# Reading a minibinder's interface with MnmD, edit by edit

Let's begin with the surface our binder covers: an exposed strand edge, the largely nonpolar loop leading into it, a neighboring patch of sheet, the end of a helix and the N-terminal tail. It belongs to MnmD, a tRNA (5-methylaminomethyl-2-thiouridine)(34)-methyltransferase from Alcaligenaceae.

Here is the target: MSAPYVPLTPAVVDFDADGKLHHAESGDVYPLHAGSFSDREHVFLRGNGLPERWRGCDVFTICETGFGLGLNFLGLWQAWRQDPQRPSALHVVSMEAHPFTLADLSALLARYAPASLAGLARHLVEQWPTLLPGLHRLEFENGAVTLTLGFGDAQVLAPRLDARVDAFFLDAYTPEPDPGTRSAPLLRALAQLAASGATLAAGVGTEALRRALQDAGFDA

And here is our starting minibinder, 64 residues long: MGKIKERFLFVVDGEYYELLIDENNEVAMVKIEPTHIANLKEEDFDLSPEEAIEEARKAIEEQQ

Predicted structure:
Amino acid sequence: MSAPYVPLTPAVVDFDADGKLHHAESGDVYPLHAGSFSDREHVFLRGNGLPERWRGCDVFTICETGFGLGLNFLGLWQAWRQDPQRPSALHVVSMEAHPFTLADLSALLARYAPASLAGLARHLVEQWPTLLPGLHRLEFENGAVTLTLGFGDAQVLAPRLDARVDAFFLDAYTPEPDPGTRSAPLLRALAQLAASGATLAAGVGTEALRRALQDAGFDA
Amino acid sequence: MGKIKERFLFVVDGEYYELLIDENNEVAMVKIEPTHIANLKEEDFDLSPEEAIEEARKAIEEQQ
Repeated sequence: MSAPYVPLTPAVVDFDADGKLHHAESGDVYPLHAGSFSDREHVFLRGNGLPERWRGCDVFTICETGFGLGLNFLGLWQAWRQDPQRPSALHVVSMEAHPFTLADLSALLARYAPASLAGLARHLVEQWPTLLPGLHRLEFENGAVTLTLGFGDAQVLAPRLDARVDAFFLDAYTPEPDPGTRSAPLLRALAQLAASGATLAAGVGTEALRRALQDAGFDA
Repeated sequence: MGKIKERFLFVVDGEYYELLIDENNEVAMVKIEPTHIANLKEEDFDLSPEEAIEEARKAIEEQQ
């Protein structure tokens, strides 16, 4: 039985009096801070043993929950470009319930993306899809780098995916995760996508999260 | 159809489709074979291909 069509609610962007970014979803306003790129790279790339782990692979697949501004994707893409021992193909699957509009994405990347990523950010903006629920395929580097954006609720999308994932970035965008983005059903669905030897890193780790990951079948 | 800028994966009645949007915002639906990249296991939405095209056209108009 197919799911009912539910239109997207894009992220709503606002800046407070201090110039800090607030990100409203589903009518709520949450403080949204783009952390330093270096900190995010440490958590997610290094936390998954990258780039070392992708060396020697023909294809390497990463699954992310929470695309946000795409800073992790852009960082992965840059690392792939800079690594002479890179896999022939890099595939990224990322799920986002409240994607930014094109205008907001462009403005936010101009403000928050490191200068070293500006060229790649421009390519992402140029291909930013119409905000329709479902899977969008974006191709870069003549198909050697792909981004599959799942617009919608990860609890709905993840059980429906067919992929073999080598590394997971959990809650990559938001530092204060919703309970639904770490629910036991979601984590079990992600575990079903894991290839042999898959790794996972999370933006904000808790003892409850570590336990939930173990219960879902991930190594802690 | 001009240069393709957007690709959406749909599964309808067990068949795989790409909904394509070109540089001129023209929309088409093309049947494909599933790939080794991430795919859906089953039907994504309660929509026919024709309804999916119409939703895409509506969204393009609203978001442009």

The binder's first strand pairs with target Leu135 and Arg137, a long loop reaches past target Arg160 to the tail, and a helix lies against target Tyr5, Leu131 and Leu132. Every complex we discuss is a model, and every binding outcome a prediction rather than a measurement. We compare each mutant with the template, meaning the best design so far.

## His36→Phe/Glu55→Val/Ala56→Ser

Our first mutant, His36→Phe/Glu55→Val/Ala56→Ser, is expected to reduce affinity sharply. In the template, loop residue His36 has no steady partner, while on the helix Glu55 rests against target Tyr5 and Ala56 grazes target Leu132. The mutant cannot be placed reliably on the target, and we can't single out one edit.

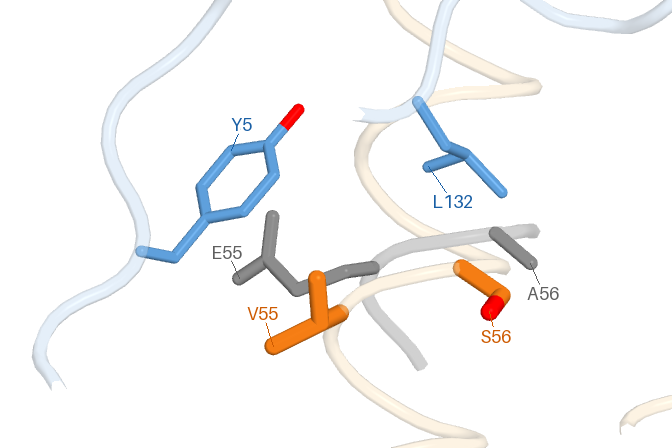
Glu55→Val and Ala56→Ser appear beside target Tyr5 and Leu132, with old side chains gray, new ones orange and target residues blue. In every panel, a dashed line is a polar contact in that particular model; some don't hold up in repeat predictions, and the text doesn't count them.

## Gln63→Met

Gln63→Met is expected to reduce affinity. This helix glutamine lies against target Leu131 and hydrogen-bonds to its backbone. Methionine's side chain cannot donate that bond, a plausible cost, although the mutant's binding geometry is uncertain.

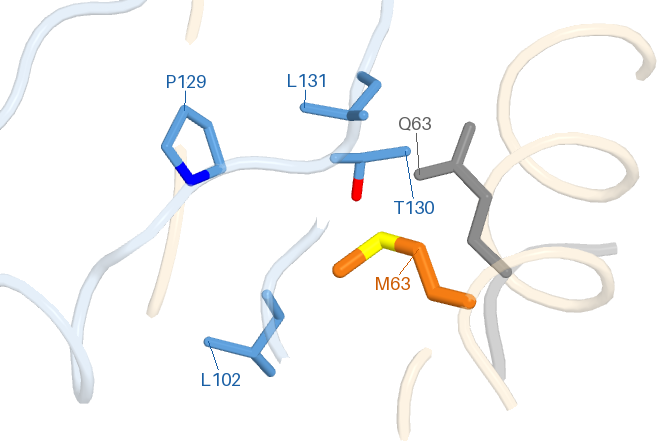
Gln63→Met is shown with target Pro129, Thr130 and Leu131.

## Phe45→Val

With Phe45→Val, we expect lower affinity. From the binder's loop, the phenylalanine touches target Tyr5, Pro133 and Gly134. Valine may be too short to span that gap, but we have no dependable complex to check.

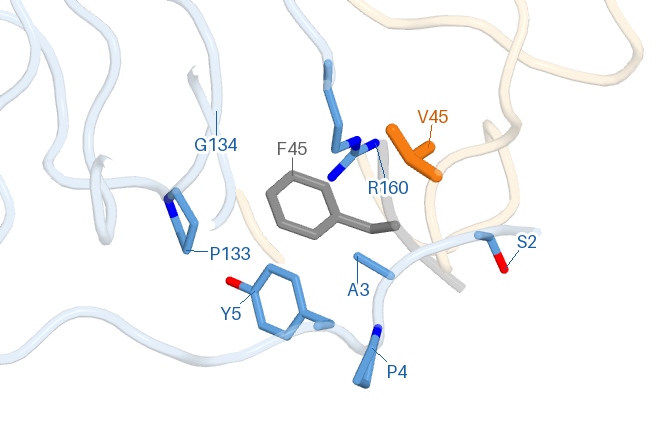
Phe45→Val is drawn among target Tyr5, Pro133 and Gly134.

## Leu9→Gln/Leu47→His/Gln63→Thr

Together, Leu9→Gln/Leu47→His/Gln63→Thr is predicted to reduce affinity. Strand residue Leu9 covers target Leu135, loop residue Leu47 meets target Tyr5, and Gln63 holds target Leu131. More polar replacements for the leucines, or a shorter reach at 63, could each hurt; the new contacts remain unresolved.

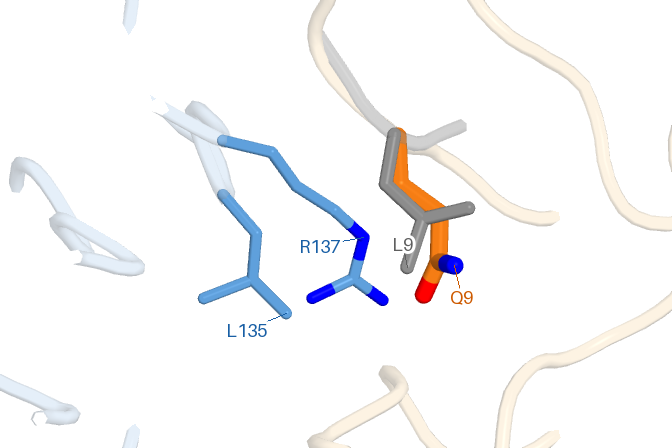
Leu9→Gln appears next to target Leu135 and Arg137.

## Arg7→Ala

For Arg7→Ala, expected affinity falls. This strand residue bonds to target Arg137 backbone to backbone, which alanine could also do. No trustworthy arrangement emerges for the mutant, and the contacts don't explain the loss.

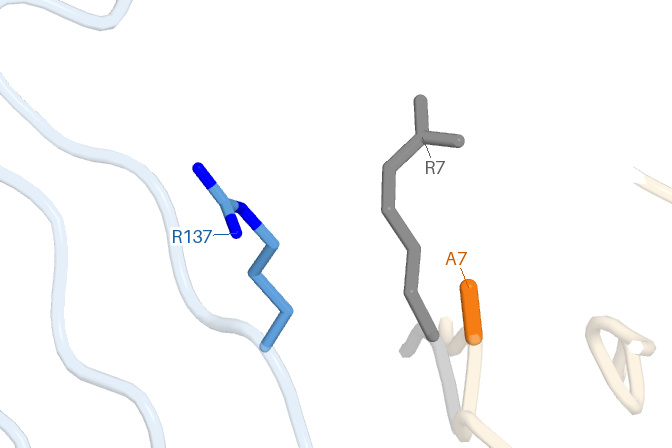
Arg7→Ala is shown beside target Arg137.

## Ile37→Lys/Glu55→Val/Gln63→Tyr

Next, Ile37→Lys/Glu55→Val/Gln63→Tyr is expected to reduce affinity greatly. Loop residue Ile37 sits against target His91 and Arg137, where a lysine might be repelled. The helix edits alter the partners of target Tyr5 and Leu131. Both steep losses so far include Glu55→Val, but neither isolates it or yields a reliable complex. Our template is still the starting design.

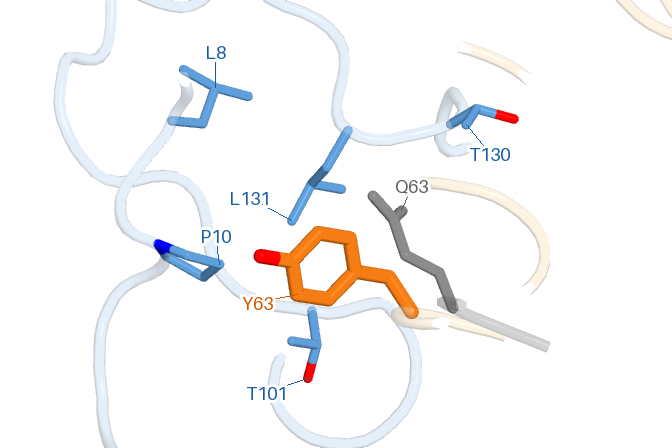
Gln63→Tyr is drawn with target Thr130 and Leu131.

## Phe8→Val

Phe8→Val is expected to enhance affinity. On the first strand, phenylalanine touches target Leu132 and His136. Valine keeps His136 and meets target Gly134, while binder Ala56 settles against Leu132. Perhaps a smaller side chain, branched in the way strands favor, lets the surfaces sit closer. This becomes our template.

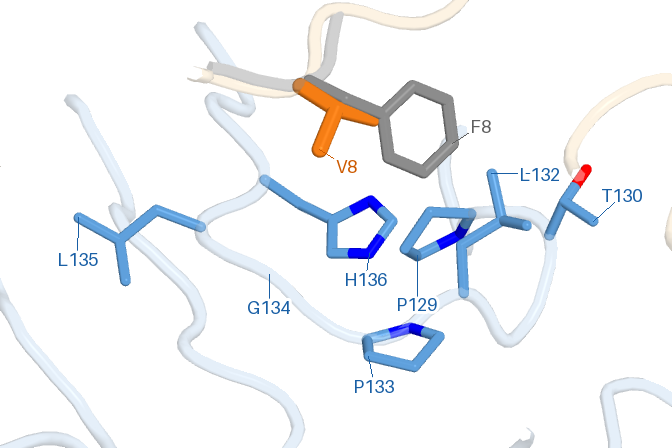
Phe8→Val appears with target Leu132, Gly134 and His136.

## Ala38→Ile

Ala38→Ile brings a large predicted gain in affinity. The loop alanine touches target Thr148; isoleucine also reaches target Thr61, Val93 and Ala163, keeping the backbone hydrogen bond to target Arg137. It seems to fill an underused, mostly nonpolar hollow on the sheet. Nearby loop contacts shift too, with binder Lys41 gaining a hydrogen bond to the backbone of target Pro159. We carry Ile38 forward.

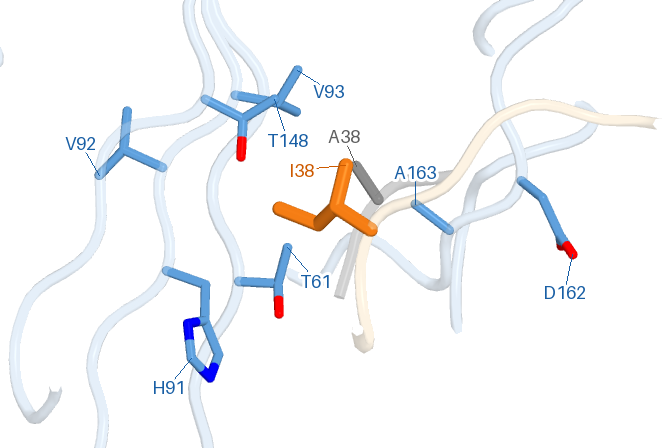
Ala38→Ile is shown among target Thr61, Val93, Thr148 and Ala163.

## Val8→Thr

Now take Val8→Thr, which is expected to reduce affinity. Threonine has valine's shape, keeps its contacts with target Gly134 and His136, and even adds a hydrogen bond to that histidine. The bond may not repay the cost of stripping water from a hydroxyl. Binder Glu43 also loses its salt bridge to target Arg160. Valine stays.

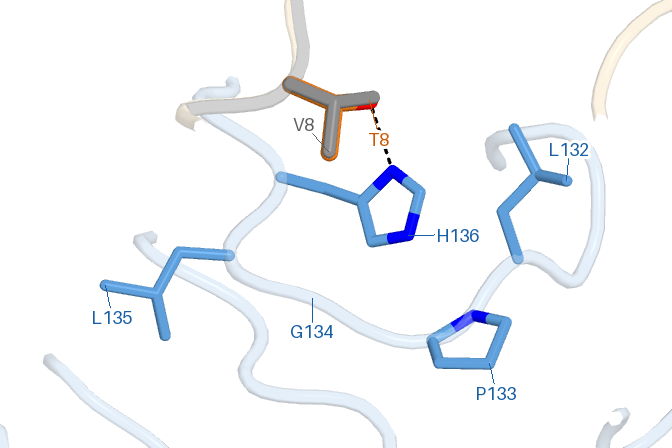
Val8→Thr is drawn beside target Gly134 and His136.

## Phe45→Leu

We expect Phe45→Leu to enhance affinity. In this template the ring touches target Ala3 and Tyr5, whereas leucine touches Tyr5 and Pro133. Being longer than valine, it may link the target's tail and loop where valine cannot. Elsewhere, binder His36 gains a hydrogen bond to target Thr146 and binder Glu43 loses its salt bridge, so the cause need not be local. Leu45 joins the template.

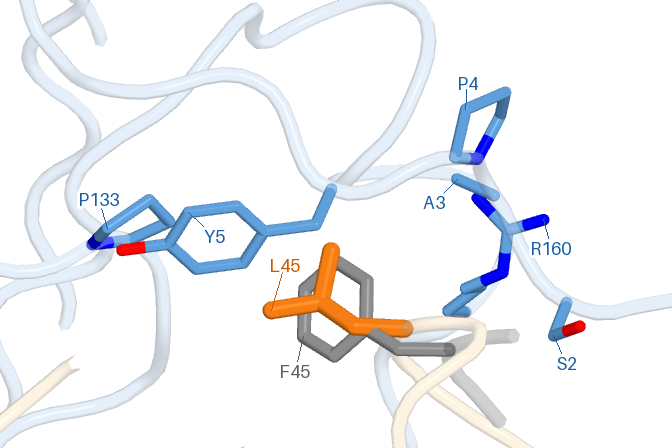
Phe45→Leu appears with target Ala3, Tyr5 and Pro133.

## Asp44→Leu

Asp44→Leu leaves expected affinity essentially unchanged. This loop position keeps its backbone bond to target Ala3, and leucine adds contacts with target Gly134, Val156, Leu157 and Arg160. So more contact need not mean a better prediction; giving up a negative charge near that arginine might offset it. The template keeps aspartate.

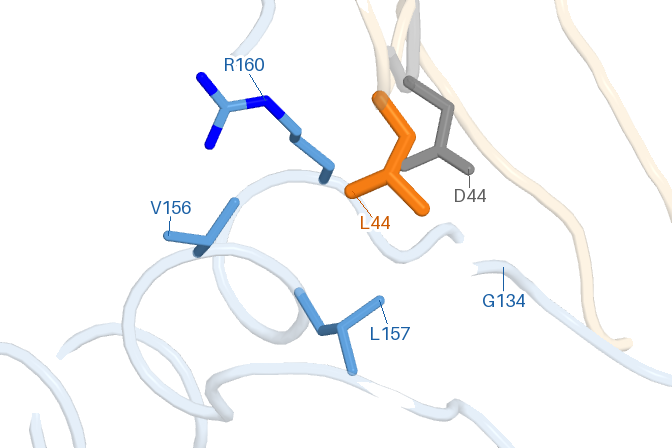
Asp44→Leu is shown with target Gly134, Val156, Leu157 and Arg160.

## Val8→Thr, with Leu45 present

On the current template, Val8→Thr is predicted to reduce affinity. Threonine again adds a hydrogen bond to target His136, while binder His36 lets go of target His91 and Thr146. The same outcome with different distant losses strengthens our inference that position 8 prefers a nonpolar group.

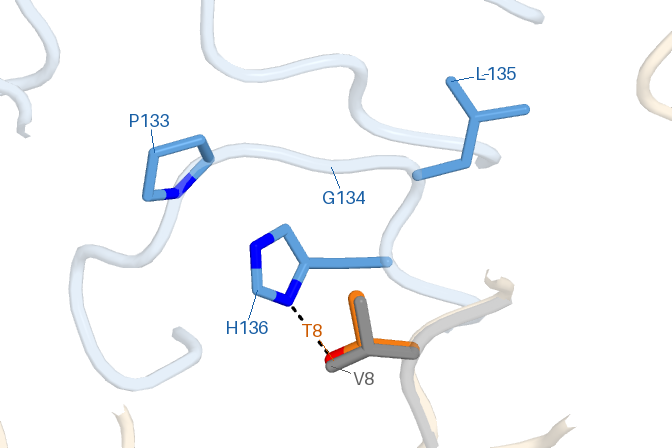
Val8→Thr is drawn against target Gly134, Leu135 and His136.

## Asp44→Leu/Leu45→Phe/Ala52→Leu

The combination Asp44→Leu/Leu45→Phe/Ala52→Leu is expected to enhance affinity. Leu44 adds packing against target Leu157 and Arg160, Phe45 retains target Tyr5 and Pro133, and helix position 52 has no lasting target contact before or after. Binder Phe10 and Leu19 now reach target Gly134 and Leu132, respectively.

Recall that Leu44 alone is neutral, and that Phe45 reverses a favorable edit. Leu52 might adjust the binder's internal packing, or the loop residues might cooperate, but we cannot assign the credit. All three enter the template.

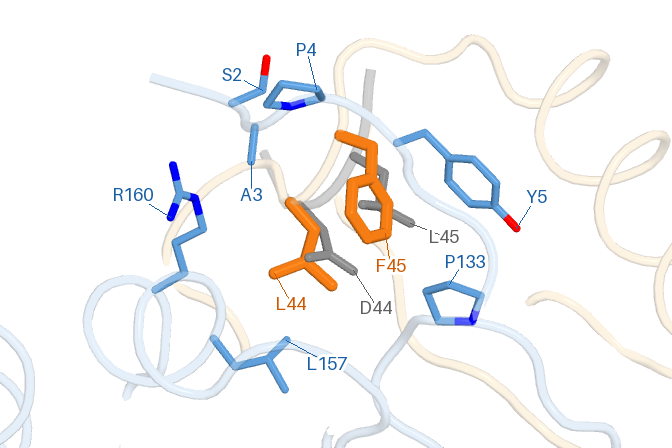
Leu45→Phe and Asp44→Leu appear with target Tyr5, Pro133, Leu157 and Arg160.

## Leu19→Val

Predicted affinity holds steady with Leu19→Val. Shortening this second-strand residue removes its contact with target Leu132, but binder Val8 and Phe10 pick up that leucine, which may compensate. We keep Leu19.

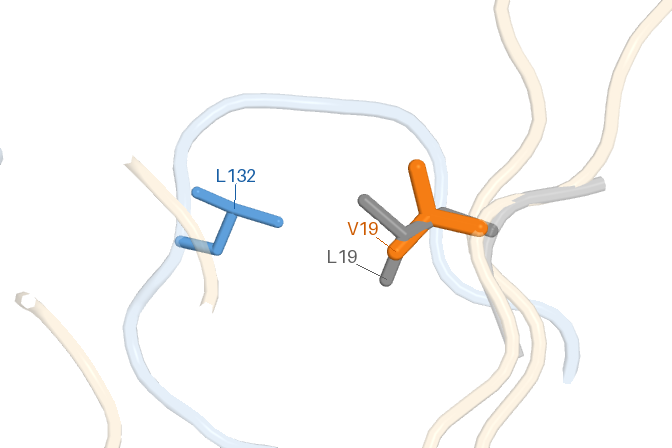
Leu19→Val is shown near target Leu132.

## Phe45→Tyr

Phe45→Tyr is expected to make little difference to affinity. Either ring lies against target Tyr5 and Pro133, and the added hydroxyl finds no steady hydrogen bond to the target. The template stands.

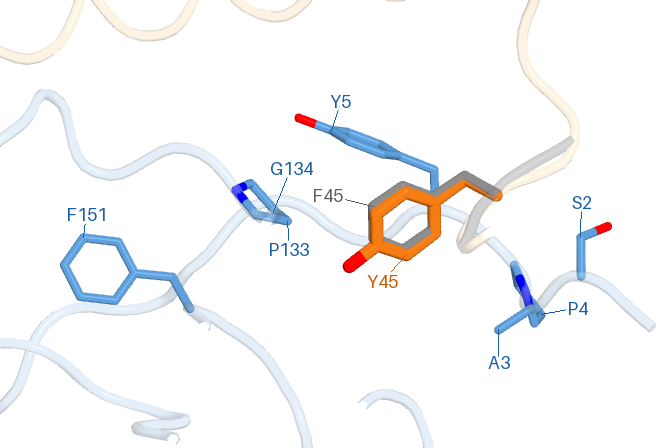
Phe45→Tyr is drawn with target Tyr5 and Pro133.

## Val8→Ile

With Val8→Ile, we expect about the same affinity. Both residues touch target Gly134 and His136, and isoleucine trades target Leu135 for Leu132. Binder Ala59 also gains Leu132 as binder Leu19 loses it, suggesting that packing is merely redistributed. Valine remains.

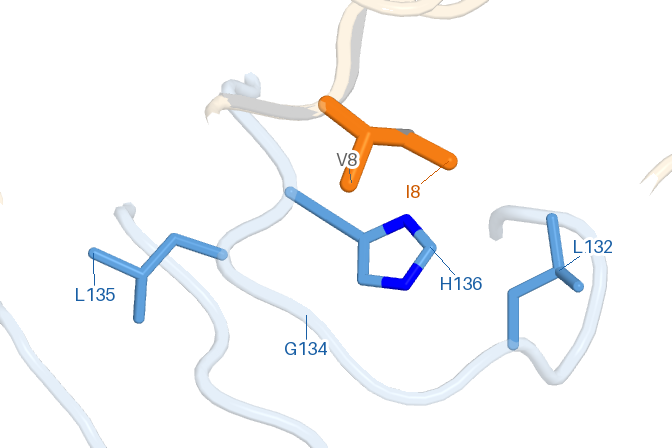
Val8→Ile appears beside target Leu132, Gly134 and His136.

## What this surface asks of a binder

Our best design carries Phe8→Val/Ala38→Ile/Asp44→Leu/Ala52→Leu. Its interface is modeled with confidence, and its expected affinity is far above that of the start.

Here is its sequence: MGKIKERVLFVVDGEYYELLIDENNEVAMVKIEPTHIINLKEELFDLSPEELIEEARKAIEEQQ

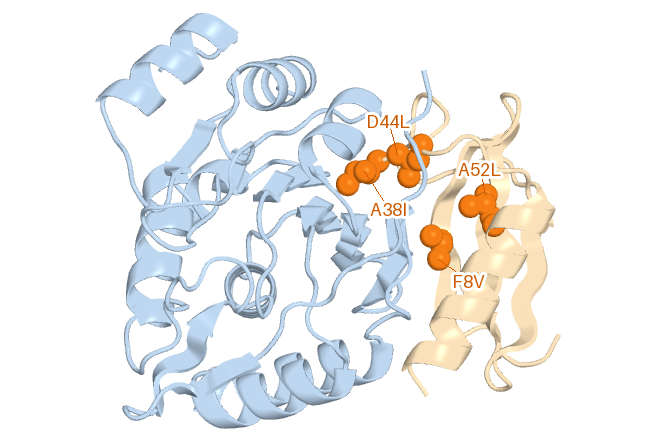
The whole final complex shows the target in pale blue and the binder in pale orange, with side chains that differ from the start as orange spheres.

The predictions favor a binder strand paired with target Leu135 and Arg137, carrying a compact, nonpolar valine or isoleucine at position 8. In the binder's loop, they favor isoleucine at 38, the clearest single gain, reaching toward target Thr61, Val93 and Thr148. Position 45 needs a sizable hydrophobic side chain against target Tyr5 and Pro133: leucine, phenylalanine or tyrosine, depending on context. Leucines at 44 and 52 are supported only in combination with Phe45.

The predictions also favor keeping binder Arg7, and Gln63 with its hydrogen bond to target Leu131. Leu9, His36, Ile37, Leu47 and Glu55 are prudent to retain, though that evidence comes from combined edits. What they advise against is phenylalanine at 8, a side chain as short as alanine at 38 or valine at 45, and polar threonine at 8, even when it offers a new hydrogen bond.